Q: What surface does the binder cover on this target, a TPM domain-containing protein from Planctopirus?

A: A largely hydrophobic face of strands, bordered by helices and loops. All structures and outcomes here are unverified predictions from a structural model, not measurements.

Q: The target sequence is: MKRNDRTQFHPAETAAEEFLSIFSGDELPNPLPKIPVLSKLKDDARDEAIQSLGQYLRSQRWTLWFTELVVLGGQEDVATCFFKGSAREQLVLMLAYHENIWIVTAYEIPAKSWARPKGESLDEYVNRIVSEAKKQGAPFRKGPLADGLYVLEY

The starting design, a 65-residue minibinder, is: MEFFFFDFFEDSEELLKRLLFLVKSFNSFLKRFKKRSESVDSEELEEIIEFMLQIIPNLMQRLKK

Predicted structure:
Amino acid sequence: MKRNDRTQFHPAETAAEEFLSIFSGDELPNPLPKIPVLSKLKDDARDEAIQSLGQYLRSQRWTLWFTELVVLGGQEDVATCFFKGSAREQLVLMLAYHENIWIVTAYEIPAKSWARPKGESLDEYVNRIVSEAKKQGAPFRKGPLADGLYVLEY
Amino acid sequence: MEFFFFDFFEDSEELLKRLLFLVKSFNSFLKRFKKRSESVDSEELEEIIEFMLQIIPNLMQRLKK
């Protein structure tokens, strides 16, 4: 079930959709878009990362699933947009409000090495990830959700 | 907003801040979904949790470096 009403998108959501559309043509854009999280890479490595991202994005159709607006200093100036892909992939775009426009600044793609294997219950999966985080010095804990299911808290 | 931790060098303070924002965003997603779906659509709830748990560990590994 979709969570967004198509008639009332936040400007950040519009910017995220426009970013995805840059890659939807038959060819990658020229010049390649700038993504701030990649700005410290040398030109060749940066271009390779953007090309790899573009191939991933073009591999399927993306539907906005959820948007969280993050308030800093009392203003809505950061957004996280969660997308579902038609090939059952997932994507996070992070955006910032800068100079009167919303810009995609970063992205995250699920790491399949951390996927839940068959036969592992959701509770076992959460417990394993919490245990692994603790070993790595990240003190997340399992907290309550309805019916005892849980998400990470910090 | 600060930079993501896809595969780049960042100091640990920036990485931690981004990790916490992302965890906050996922938890907000889960809470809103639960509030709107009084009977359990457990498949979608599991999907959201699996999405979160396939992103957060990579960020945690980068933070440890």

Each step changes the template, the best design so far. Tell me whether M1W/F3R affects binding.

A: It seems to: predicted binding weakens sharply. In the binder's opening loop, neither original residue has a steady contact. Trp1 reaches the target's Tyr56 and Arg3 finds no partner, while contacts with the target's Trp114, Phe140 and Tyr154 slip elsewhere. The local contacts don't explain so large a loss.

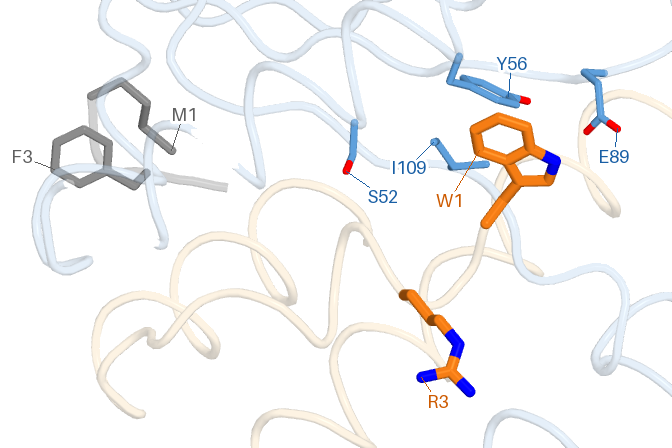
M1W/F3R near the target's Tyr56 and Ile109, with the old binder overlaid on the new pose, old side chains gray, new ones orange and target residues blue. In every panel, a dashed line is a polar contact in that particular model; the description keeps to bonds found in a majority of the models.

Q: Is R36G/F51M bad news for binding?

A: Yes, predicted binding suffers badly, and the binder has no reliable placement. Phe51, in its second helix, had nestled among the target's Trp65, Phe82, Val92 and Pro110. Losing that ring could outweigh removing Arg36 from beside the target's like-charged Arg3, but glycine may also loosen the first helix.

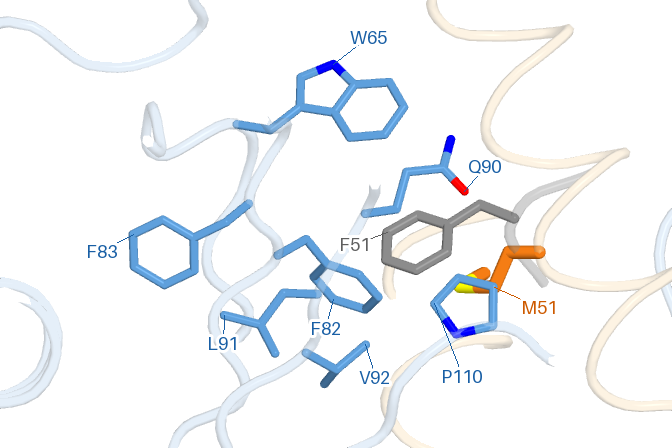
F51M overlaid on the earlier pose, among the target's Trp65, Phe82, Val92 and Pro110.

Q: Does the F3L/Q54I variant gain or lose affinity?

A: It loses predicted affinity. Leu3 only grazes the target's Ile109. Ile54 keeps glutamine's contacts with the target's Pro110, Trp114 and Ala115, but the backbone hydrogen bond to Ala111 disappears and the binder shifts. Either change could be responsible.

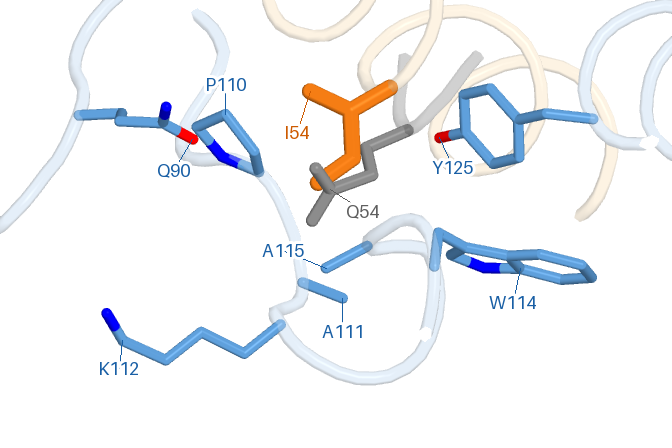
Q54I beside the target's Pro110, Ala111, Trp114 and Ala115.

Q: What does Q61E do to affinity?

A: Lowers it, in the model. Near the second helix's end, Gln61 lies against the target's Trp114 and Gln136. Glutamate hydrogen-bonds to Trp114 but leaves Gln136, so the new bond may not repay the lost contact and added charge.

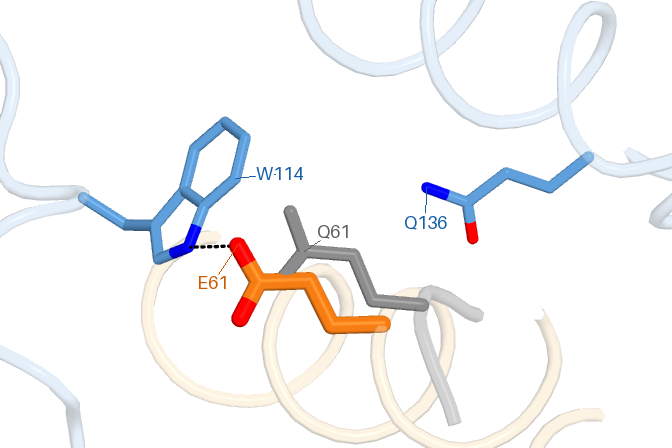
Q61E with the target's Trp114 and Gln136.

Q: Tell me whether F6Y/I48T affects binding.

A: It seems to: modelled binding weakens. The loop's Tyr6 loses phenylalanine's contact with the target's Tyr107. Thr48 trades hydrophobic contact with the target's Trp65 for a hydrogen bond and touches Phe66. Both changes add polarity, which may suit these aromatic patches poorly.

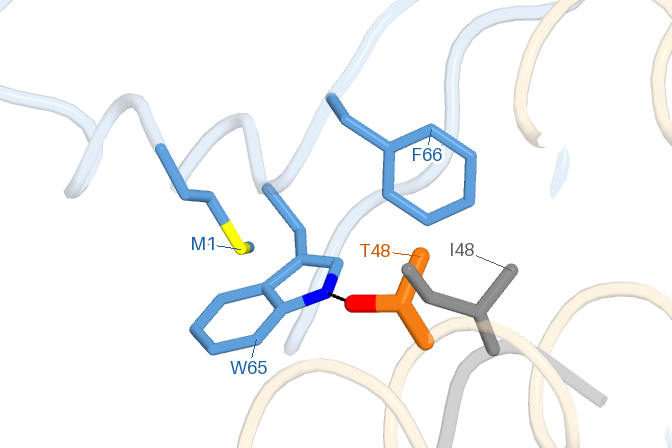
I48T beside the target's Trp65 and Phe66.

Q: Is F3L/E50F bad news?

A: Yes, predicted binding falls steeply, with no dependable bound arrangement. The binder's Glu50 had formed a salt bridge with the target's Arg116 and rested against Tyr125. Phenylalanine cannot supply that charge, a likely cause, although Leu3 comes along too.

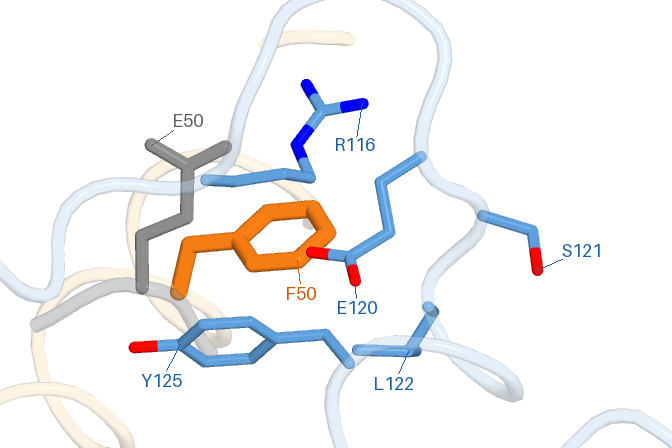
E50F near the target's Arg116, Leu122 and Tyr125.

Q: Does E50K alone gain or lose affinity?

A: It loses a great deal of predicted affinity, and again the model cannot place the binder reliably. Lysine would put a positive charge by the target's Arg116. Both replacements at position 50 remove the acid, suggesting that its salt bridge is an anchor.

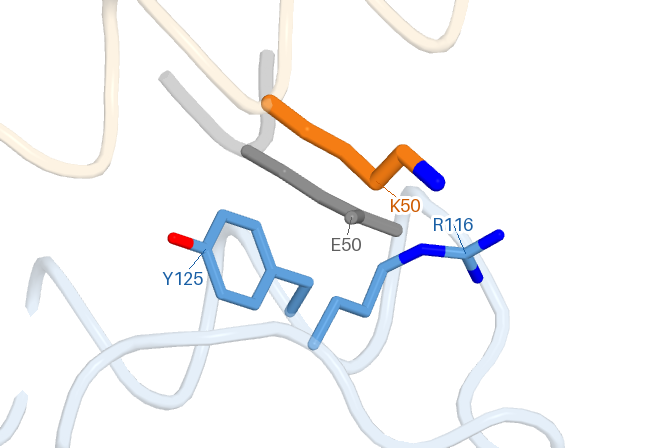
E50K with the target's Arg116 and Tyr125.

Q: What does E46D do to affinity?

A: Lowers it, by prediction. One helical turn from Glu50, the binder's Glu46 also pairs with the target's Arg116 and leans on Leu122. Aspartate loses the bridge and only brushes Leu122. It keeps the charge but is apparently too short to deliver it.

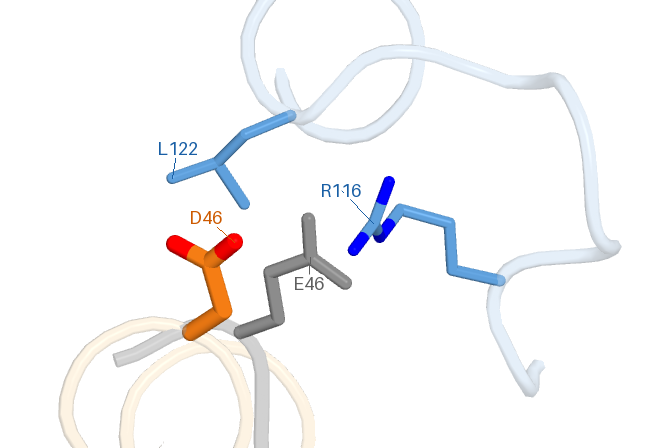
E46D with the target's Arg116 and Leu122.

Q: Tell me whether F21I affects binding.

A: It seems to: predicted binding improves. In the first helix, Phe21 touches the target's Leu72, while isoleucine reaches Val78 too, perhaps because a branched chain fits these aliphatic strand residues better. Nearby, the binder's Lys17 gains a salt bridge to the target's Glu76. This variant becomes the template.

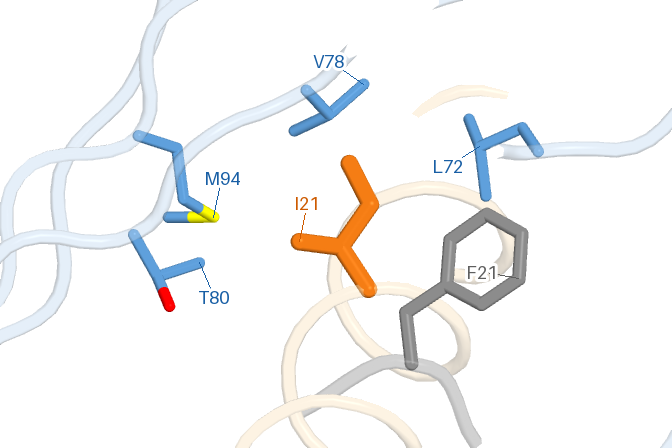
F21I among the target's Leu72, Val78, Thr80 and Met94.

Q: Is F6L bad news?

A: No, the prediction is neutral. In this template, Phe6 has no steady partner, while leucine touches the target's Tyr107. That contact on a loop seems to add little, and the template keeps Phe6.

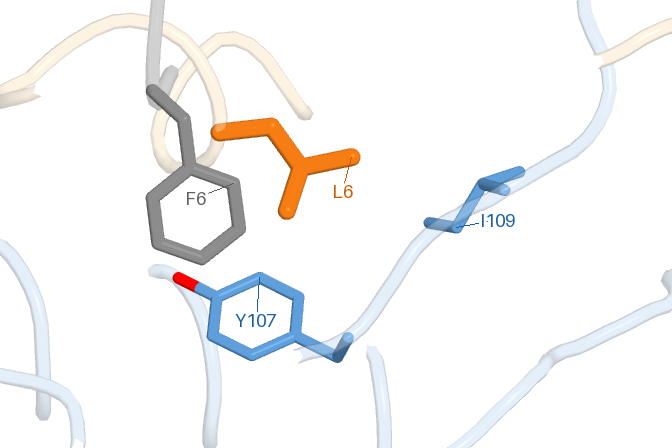
F6L near the target's Tyr107 and Ile109, with the old binder overlaid on the new pose.

Q: Does the F5Y/F51Y variant gain or lose affinity?

A: It loses affinity in the model. Tyr5 gives up phenylalanine's contact with the target's Tyr107. Tyr51 stays in the aromatic pocket and hydrogen-bonds to the backbone of the target's Phe83 and Leu91. Burying a hydroxyl may cost more than those bonds return, but the loop change could equally be at fault.

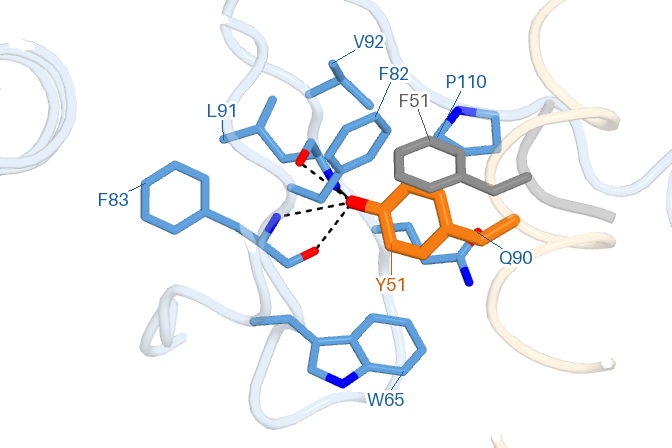
F51Y among the target's Trp65, Phe82, Phe83 and Leu91.

Q: What does S28T do to affinity?

A: Nothing meaningful; predicted affinity holds steady. The first helix's Ser28 hydrogen-bonds to the target's Glu68, whereas threonine simply rests against it. That bond looks dispensable, though the template stays as it is.

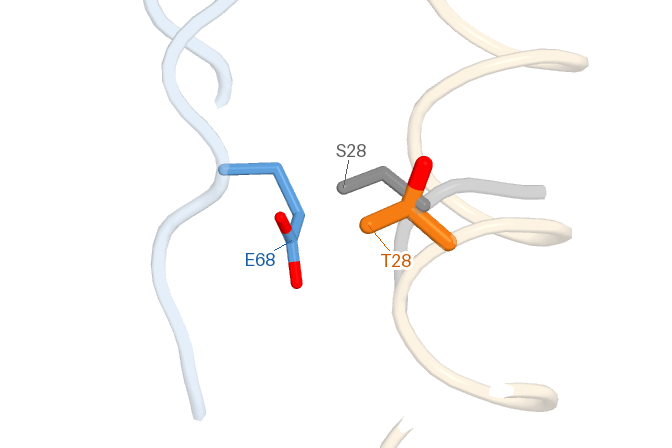
S28T beside the target's Glu68.

Q: Tell me whether R18M affects binding.

A: It seems to: computed binding weakens. The first helix's Arg18 lies along the target's Met94 and Ala106 and forms a salt bridge with Glu108. Methionine keeps the nonpolar contacts and adds the target's Val37, so the missing charge is the likely cost.

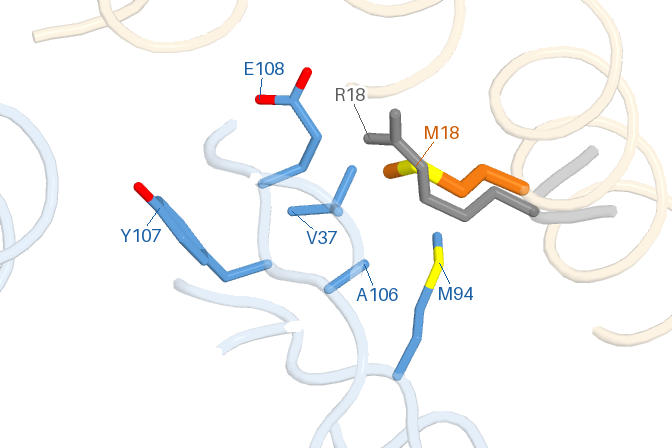
R18M among the target's Val37, Met94, Ala106 and Glu108.

Q: Is L22M/F33Y bad news?

A: No, good news: predicted binding rises. Leu22 touches the target's Val92, Met94 and Glu108, while methionine keeps Met94 and reaches Phe82 instead. Farther along the first helix, Tyr33 meets the target's Leu149, where phenylalanine had no steady contact. Either could improve the fit, and both join Ile21 in the template.

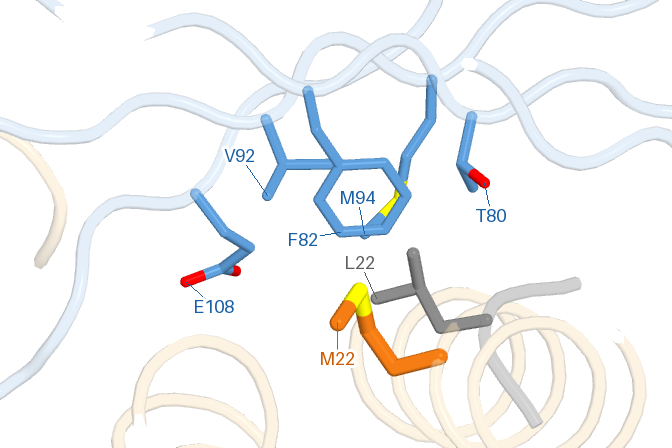
L22M among the target's Phe82, Val92, Met94 and Glu108.

Q: Does M1F gain or lose affinity?

A: Neither; predicted affinity is unchanged. The binder's Met1 now rests on the target's Tyr56 and Ile109, while phenylalanine just skims Gln55. Those terminal contacts seem to matter little, and Met1 stays.

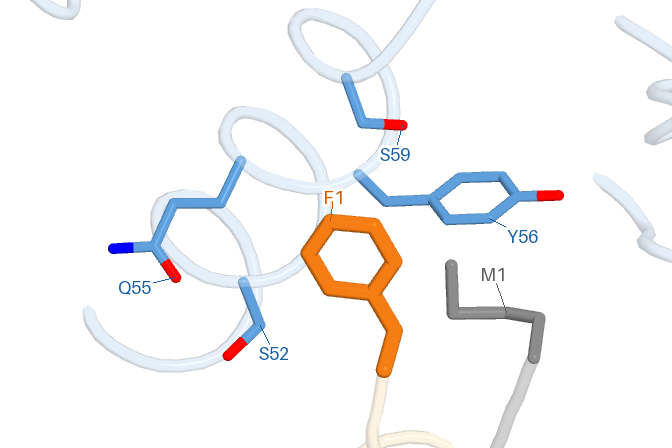
M1F near the target's Gln55 and Tyr56, with the old binder overlaid on the new pose.

Q: What does I55M/R62Y do to affinity?

A: Lowers it greatly, in the model. Met55 keeps isoleucine's contacts with the target's Glu108 and Ile109 and adds Val92 and Pro110. Tyr62, however, loses arginine's salt bridge to Glu108 and finds no partner. That echoes R18M, though methionine may share the blame.

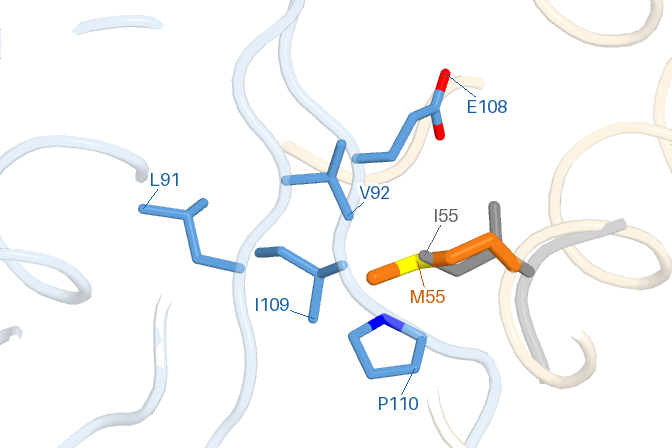
I55M among the target's Val92, Glu108, Ile109 and Pro110.

Q: Tell me whether Q54R/Q61E affects binding.

A: It doesn't appear to, by prediction. Arg54 keeps the backbone hydrogen bond to the target's Ala111, adds another to that backbone and touches Trp114. Glu61 retains this template's hydrogen bond to Trp114 but loses the one to the target's Gln136. Arginine may offset the cost Q61E showed earlier, though the template differs too. Neither is kept.

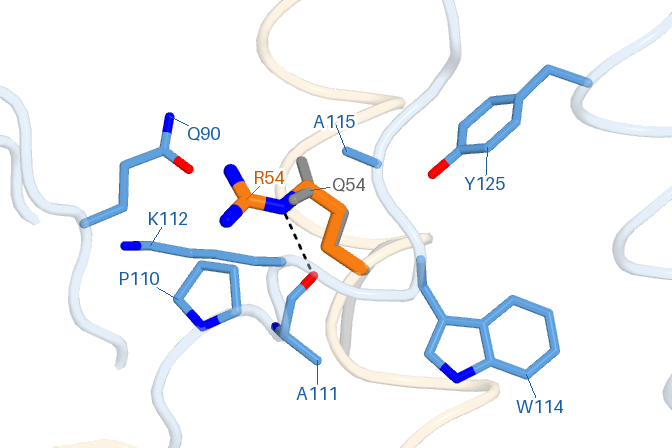
Q54R beside the target's Pro110, Ala111, Trp114 and Ala115.

Q: Is L59F bad news?

A: Yes, predicted binding suffers. Leucine and phenylalanine both lie against the target's Glu108, so the larger ring finds no new partner. The binder's neighboring Asn58 moves from the target's Ala111 to the backbone of Ile109, but the contacts give no clear cause.

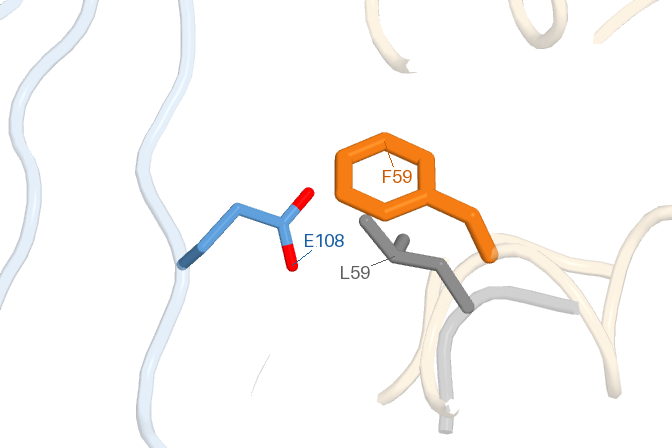
L59F beside the target's Glu108.

Q: Which design is best overall?

A: The one carrying F21I/L22M/F33Y, predicted to bind far better than the start. Its sequence is: MEFFFFDFFEDSEELLKRLLIMVKSFNSFLKRYKKRSESVDSEELEEIIEFMLQIIPNLMQRLKK

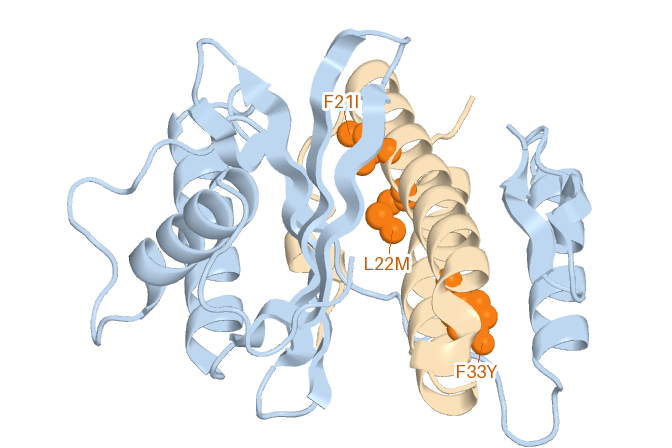
The final complex, with the target pale blue, the binder pale orange and side chains that differ from the start as orange spheres.

Q: What does this target want from a binder?

A: The predictions favor a hydrophobic center flanked by matched charges. On the binder's first helix, that means branched Ile21 against the target's Leu72 and Val78, plus Met22 and Tyr33, supported only as a pair. On the second, they favor keeping Phe51 and Ile48 by the target's Trp65, though neither was changed alone.

Around that center, they favor glutamates at binder positions 46 and 50 for the target's Arg116, and arginine at 18, and probably 62, for its Glu108. Position 54 seems to need a residue that preserves the backbone bond to the target's Ala111. They disfavor shortening, neutralizing or reversing those charged side chains, a bulky ring at 59, and glutamate at 61 on its own. Extra contacts alone are no promise of stronger predicted binding.